The target is 1-(5-phosphoribosyl)-5-[(5-phosphoribosylamino)methylideneamino] imidazole-4-carboxamide isomerase, a histidine biosynthesis enzyme, here from Bacteroidota.

Target sequence: MKIFPAIDIIDGKCVRLSKGDYDTKIIYHENPLDIAKEYEANGIQYLHLVDLDGAKAKTIKNLKTLEILASQTNLIIDFGGGIKTRESLESAFNAGASQVTIGSIAVENPEMCTEWIKEFGAERLILGADCLDRKVKTSGWLENSNLDVIGFIQSYQKKGIKDVICTDISKDGMLAGPSFELYQEILDQSQVSLISSGGISSMKDLEDLKDLGCSGAIIGKALYEGKITLKELQKLL

The site spans loops, strands and helices, mixing hydrophobic patches with charged side chains. An 83-residue minibinder meets it mainly through two helices.

Starting binder sequence: NDLADGIYERFWLIFWKAEANGVSPAEARDVLQELGDVYEAEFPGKVSFELTELDNGDLELTVTVRDDDGDEDEFTFRLPADR

Structure prediction before any mutation:
Amino acid sequence: MKIFPAIDIIDGKCVRLSKGDYDTKIIYHENPLDIAKEYEANGIQYLHLVDLDGAKAKTIKNLKTLEILASQTNLIIDFGGGIKTRESLESAFNAGASQVTIGSIAVENPEMCTEWIKEFGAERLILGADCLDRKVKTSGWLENSNLDVIGFIQSYQKKGIKDVICTDISKDGMLAGPSFELYQEILDQSQVSLISSGGISSMKDLEDLKDLGCSGAIIGKALYEGKITLKELQKLL
Amino acid sequence: NDLADGIYERFWLIFWKAEANGVSPAEARDVLQELGDVYEAEFPGKVSFELTELDNGDLELTVTVRDDDGDEDEFTFRLPADR
């Protein structure tokens, strides 16, 4: 099972909540390269990189960050956030992304995404299937699509998609365990390589996801808050 | 408080993404209500949510997180109307 530490970026910098009062509890802390090099030095092979700025002017700075990470590490990087045009997709690949996540655009324009799967190859694209109560959510999780998440994944499997990240929005960042039942149903009803995201709080959660048949797991808060250490992760790498 | 931290970080990220993607109060209302309902059911008596449409069209979410001693953390998020 592949382990993907997550780095979220705003204005080219890693986003993290600081310790303190909630009105001071934020935001831009660490150089993403320093974090990525620490991960690599501890045997991490994959990196999940998320642009939180979308198509804003800061996206150019975030593509520069992607380029630095890809050129100065050997990490296999998947990149996502705000990819809605072929130009943006190609720019992410040119900056050194191994894979690019298609999220909201996969709901908004399935025909264009089908063309991208054919043009760039299924191995270069990851379907982002973020959901709440099994319904697909888009545009940063605040737009309804009326799409059942399993039906959505099945439809993209028919288009040739192989890799899927599924985030249960209610579990993400909560350190309360992942949505094992949801992931079991996806694995039972599709043949995609499923990457779990959200709620991971322990090495046992990771071992249980592996035993379930997940191909990967994205780890964010549990890792940078020390609920799971890089040393502990080495047992799964 | 780990629960308060998690709820705060979740909604901070959601509201950041909503502004970055140009999501309006009208588009966001149902999903915010749905997510609030899910958290209230998952953490009964510990989390409560209140959505208020302000006079200027902004959507305001107030979140209250309670510990076992009855101490409360409260935070407020605002999604601006189209401007």

Every structure and outcome here is computed, and none comes from measurement. All substitutions are in the binder, and each mutant is compared with the baseline, the best design so far.

## Mutant 1

Q: Is there any binding penalty from p.Glu34Asp with p.Leu35Val?

A: Yes, a large predicted penalty. Both helix 2 side chains shorten. Asp34 keeps the salt bridge to target Lys137 but leaves target Leu132, while Val35 keeps Leu132 but loses target Ile169 and Ser170. Shorter reach or weaker helix preference could be responsible.

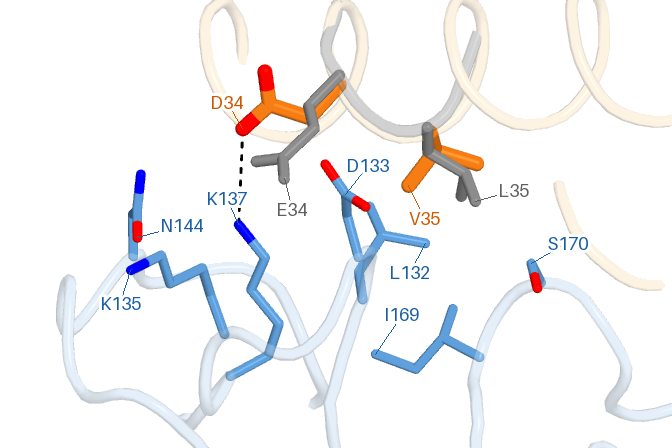
The p.Glu34Asp and p.Leu35Val sites (old side chains gray, new orange) with target Leu132, Lys137, Ile169 and Ser170 (blue). These views use one predicted model apiece and draw its polar contacts as dashes; the description keeps to bonds found in a majority of the models.

## Mutant 2

Q: After p.Asn21Gln, p.Val31Ala and p.Glu42Gln, does the binder attach better?

A: No, it is predicted to attach about as before. Loop residue 21 trades target Ser139 for a hydrogen bond to the target's Lys56 backbone. In helix 2, Ala31 keeps target Leu142 but loses Lys137, Glu143 and Asn144. Gln42 exchanges a salt bridge with target Lys171 for a hydrogen bond to Ser170. Gains and losses may cancel.

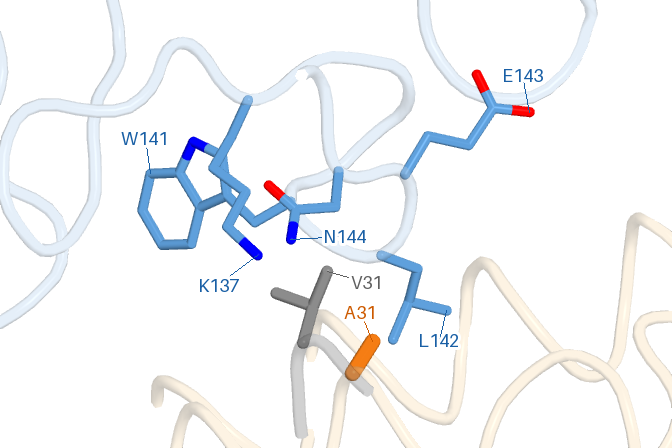
The p.Val31Ala site with target Lys137, Leu142, Glu143 and Asn144.

## Mutant 3

Q: Is p.Ile7Tyr with p.Glu9Met positive, negative or null for affinity?

A: Negative, the prediction suggests. In helix 1, Tyr7 lies against target Met174 as isoleucine does. Met9 keeps target Leu17 and adds Val15, but gives up the salt bridge to target Lys221. Either substitution could carry the cost.

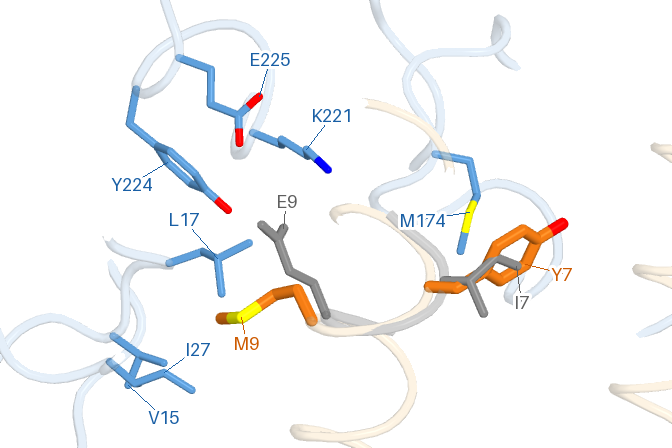
The p.Ile7Tyr and p.Glu9Met sites with target Val15, Leu17, Met174 and Lys221.

## Mutant 4

Q: Would p.Leu3Tyr with p.Leu35Ile be a step backward?

A: Yes, predicted binding worsens. Tyr3 in helix 1 meets target Met174 more fully than leucine does. Ile35 retains target Leu132 but loses Ile169 and Ser170, just as valine does. Branching close to the backbone may suit this helical position poorly, though neither substitution is tested alone.

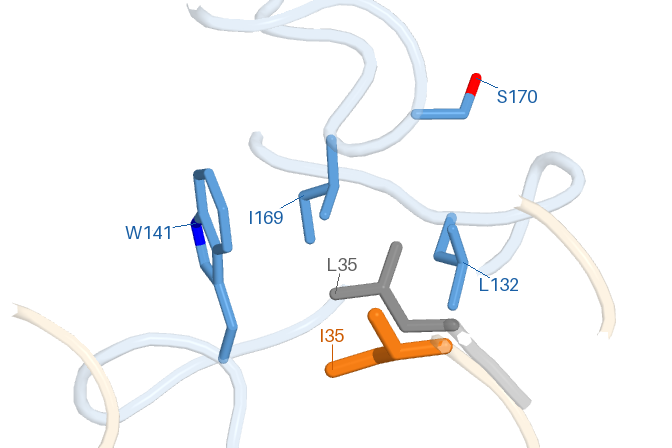
The p.Leu35Ile site with target Leu132, Ile169 and Ser170.

## Mutant 5

Q: Do p.Val23Leu and p.Glu34Gln bring a binding penalty?

A: Yes, a penalty is predicted. Loop residue 23 keeps target Leu142 but loses Ser139 and Glu143. Gln34 still rests on target Leu132, but a hydrogen bond replaces the salt bridge to target Lys137. Poorer loop fit and lost charge attraction are both plausible causes.

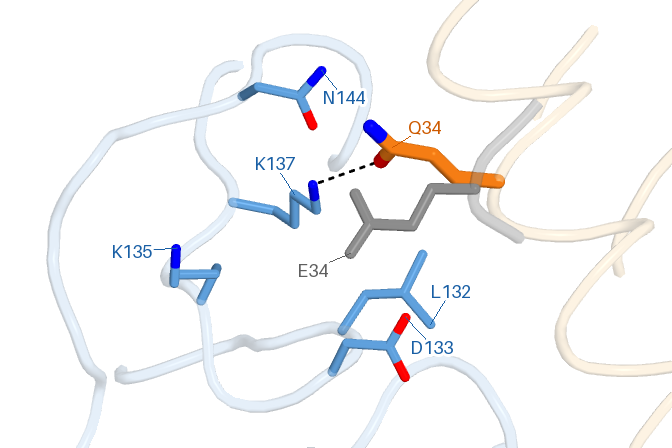
The p.Glu34Gln site with target Leu132, Asp133 and Lys137.

## Mutant 6

Q: Could you say whether p.Leu3Ile, p.Arg10His and p.Ala18Phe improve attachment?

A: No, predicted attachment is far poorer. In the baseline's helix 1, Leu3 grazes target Met174, Arg10 lies against target Trp141 and pairs with Asp172, and Ala18 meets target Leu142. The mutant cannot be placed reliably on the target, so its contacts offer no explanation.

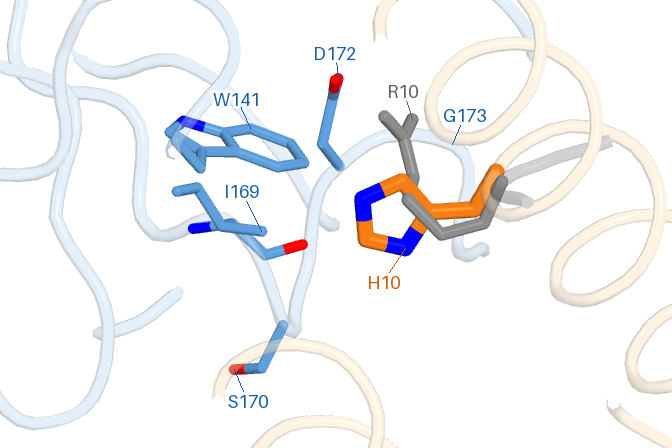
The p.Arg10His site with target Trp141 and Asp172.

## Mutant 7

Q: How do p.Leu13Gly and p.Glu19Lys rate for affinity: positive, negative or null?

A: Strongly negative, by prediction. Gly13 removes a hydrophobic contact with target Leu52 and may also loosen helix 1. In the following loop, Glu19 only brushes target Lys56, and Lys19 finds no lasting partner.

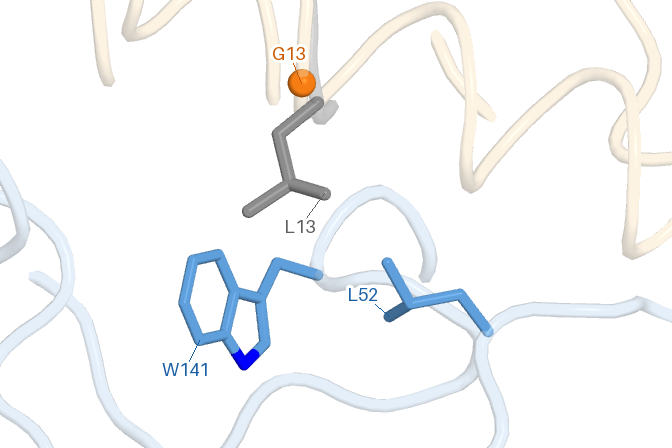
The p.Leu13Gly site with target Leu52 and Trp141.

## Mutant 8

Q: Is p.Leu3Trp with p.Trp12Asp a step backward?

A: Yes, modelled binding weakens. Trp3 gains fuller contact with target Met174. Further along helix 1, Trp12 covers target Ile10, Val15 and Ile26, whereas Asp12 merely skims target Leu17 and Lys25. A small charged group probably suits that hydrophobic patch poorly.

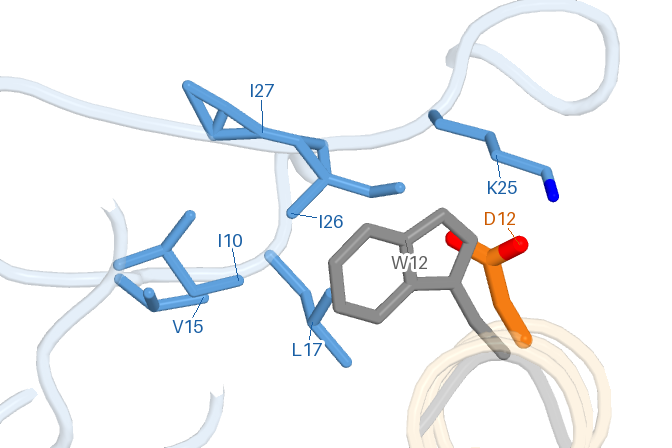
The p.Trp12Asp site with target Ile10, Val15 and Ile26.

## Mutant 9

Q: Is there any binding penalty from p.Lys17Met, p.Val31Ala and p.Glu42Gln?

A: None; they bring a predicted bonus, and this mutant replaces the starting design as the baseline. In helix 1, Lys17 rests on target Leu52 and Gly140, while Met17 lightly touches these plus Ala55 and Lys56. Ala31 again keeps only target Leu142, and Gln42 meets target Lys171 without a salt bridge. Mutant 2 shares these last two substitutions, which points toward Met17, but it also alters residue 21. The contacts do not clearly explain the gain.

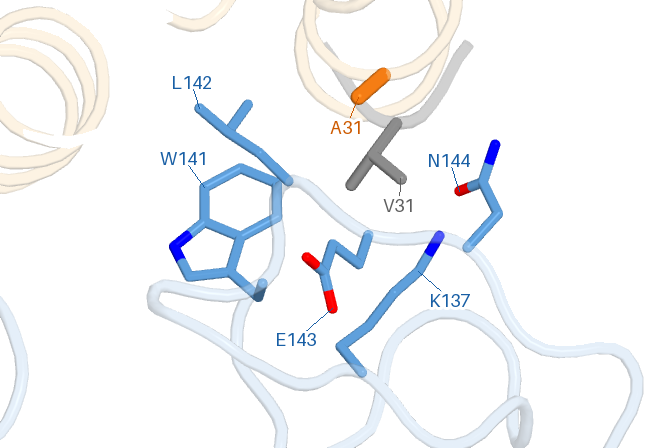
The p.Val31Ala site with target Lys137, Leu142, Glu143 and Asn144.

## Mutant 10

Q: Does the binder attach better after p.Glu9Ala and p.Leu35Phe?

A: No, expected attachment is about as before, and the baseline stays. Ala9 keeps target Leu17 but loses the Lys221 salt bridge. Leu35 meets only target Leu132 in this baseline, and Phe35 adds Trp141 and Ile169. The extra packing may offset the lost bridge, or neither may matter much.

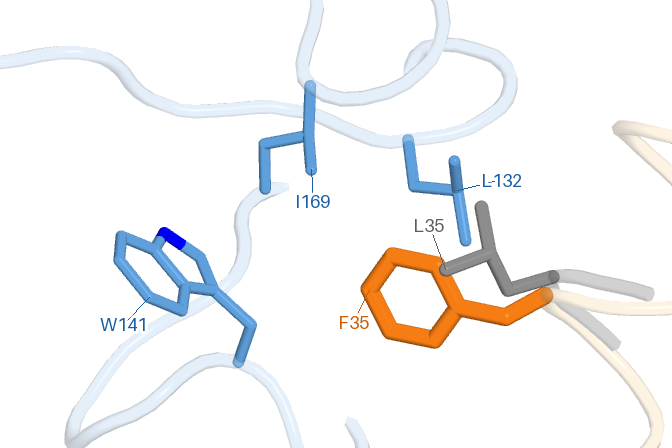
The p.Leu35Phe site with target Leu132, Trp141 and Ile169.

## Mutant 11

Q: Are p.Arg10Glu, p.Val38Phe and p.Glu74Gln together positive, negative or null for affinity?

A: Strongly negative, as computed. Glu10 loses target Trp141 and puts a negative charge beside target Asp172, arginine's salt bridge partner, so repulsion is a likely contributor. Phe38 in helix 2 extends beyond target Leu132 to Asp133 and Ser170. Residue 74 in strand 3 goes from no lasting contact to grazing target Tyr22.

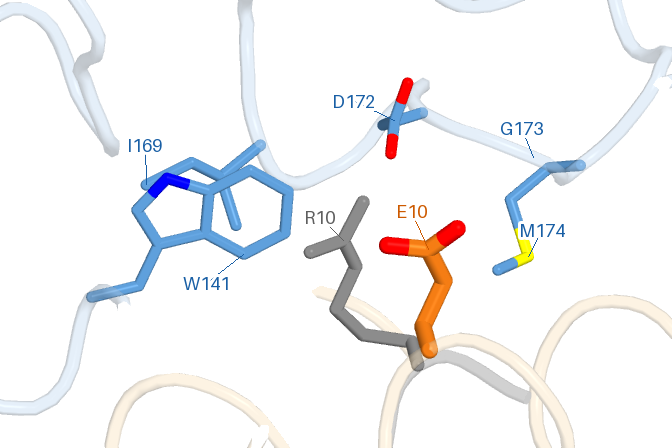
The p.Arg10Glu site with target Trp141, Asp172 and Met174.

## Mutant 12

Q: Would p.Glu27Lys with p.Phe43Tyr set the binder back?

A: No, this is a predicted step forward, and both join the baseline. Glu27 in helix 2 has no lasting partner, whereas Lys27 just reaches target Leu142 and Glu143, whose negative charge may favor lysine. Loop residue 43 keeps target Met174 but loses Ala176. Neither substitution can be credited alone.

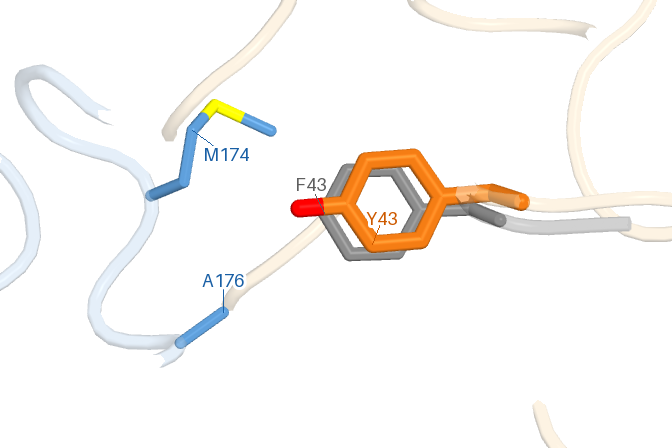
The p.Phe43Tyr site with target Met174 and Ala176.

## Mutant 13

Q: Does p.Ile14Leu with p.Ala20Asp cost any binding?

A: No, the prediction is a bonus, and both are carried forward. Leu14 keeps target Leu142 and adds Trp141, while residue 20 loses its contact with target Lys56. Leucine may fit this hydrophobic pair, and helix 1 itself, better than isoleucine, although Asp20 could also contribute.

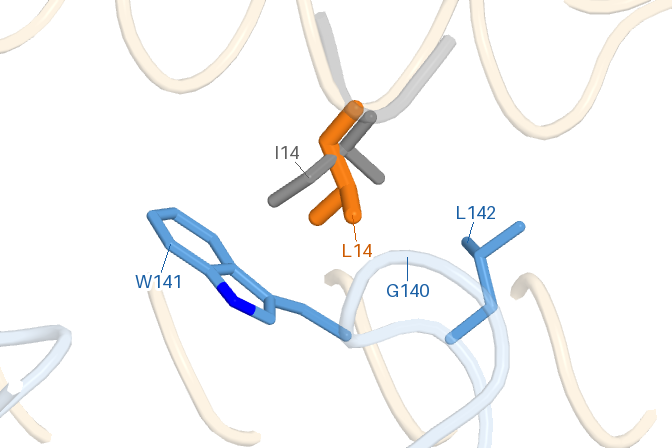
The p.Ile14Leu site with target Gly140, Trp141 and Leu142.

## Mutant 14

Q: Is attachment better after p.Leu3Tyr and p.Arg10His?

A: No, the binder is predicted to attach less well. Residue 3 only brushes target Met174 either way. His10 keeps target Trp141 but replaces the Asp172 salt bridge with hydrogen bonding. Histidine is mostly uncharged, which suggests that positive charge matters here, though Tyr3 may share the blame.

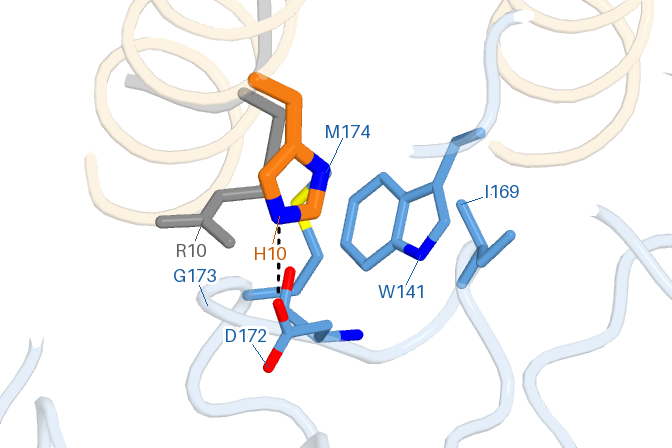
The p.Arg10His site with target Trp141, Asp172 and Met174.

## Mutant 15

Q: Would you rate p.Asp2Asn with p.Trp16Ala positive, negative or null for affinity?

A: Negative, with a large predicted loss. In helix 1, Asn2 relieves a like-charge approach to target Glu225 but forfeits a salt bridge to target Lys227. Trp16 lies against target Ile10, Leu52 and Lys56, whereas Ala16 scarcely reaches Lys56. Removing the broad ring probably leaves that surface poorly covered.

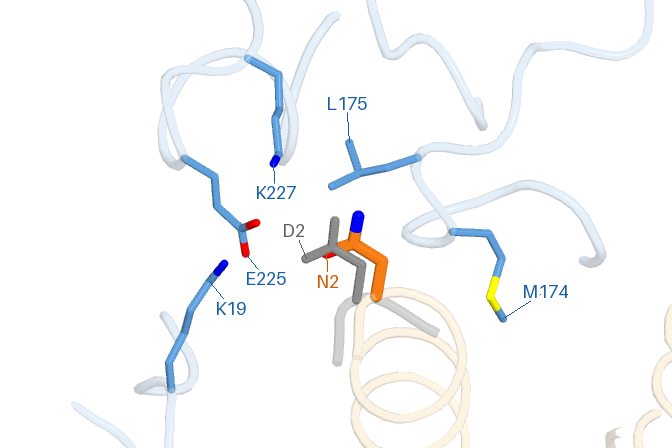
The p.Asp2Asn site with target Lys19, Glu225 and Lys227.

## What the predictions favor

The best design is mutant 13, predicted to bind far better than the start, with a confidently modelled interface. It carries p.Ile14Leu, p.Lys17Met, p.Ala20Asp, p.Glu27Lys, p.Val31Ala, p.Glu42Gln and p.Phe43Tyr.

Final binder sequence: NDLADGIYERFWLLFWMAEDNGVSPAKARDALQELGDVYEAQYPGKVSFELTELDNGDLELTVTVRDDDGDEDEFTFRLPADR

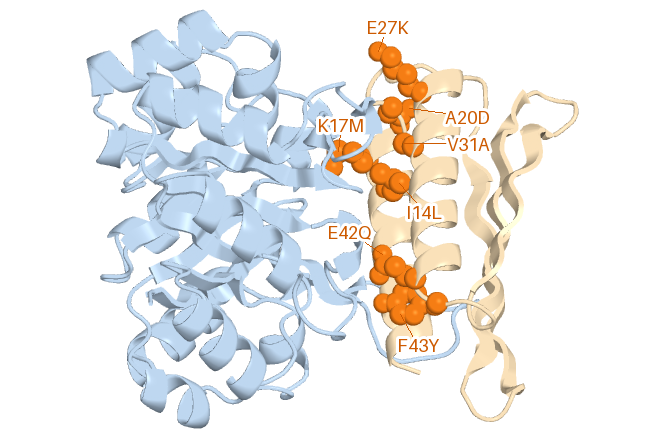
The final complex, with the target pale blue, the binder pale orange and side chains that differ from the start as orange spheres.

Because substitutions come in groups, preferences at single positions are inferences. The predictions favor a broad hydrophobic face on helix 1: Tyr8 against target Leu17 and Tyr22, Trp12 against target Ile10 and Ile27, and Trp16 against target Ile10 and Leu52. Binder Leu14 covers target Trp141 and Leu142, and binder Met17 also reaches Leu142.

Around that face, they favor complementary charges, most clearly binder Arg10 with target Asp172, and more tentatively Glu34 with target Lys137 and Lys27 with target Glu143. Helix 2 supplies Leu35 against target Leu132, with phenylalanine apparently tolerated, while the binder's aromatic residues 39 and 43 meet target Met174.

The predictions disfavor shrinking the tryptophans at binder positions 12 and 16, removing the positive charge at 10, placing glycine at 13, or putting valine or isoleucine at 35. Extra bulk at position 3 shows no benefit in any combination tried.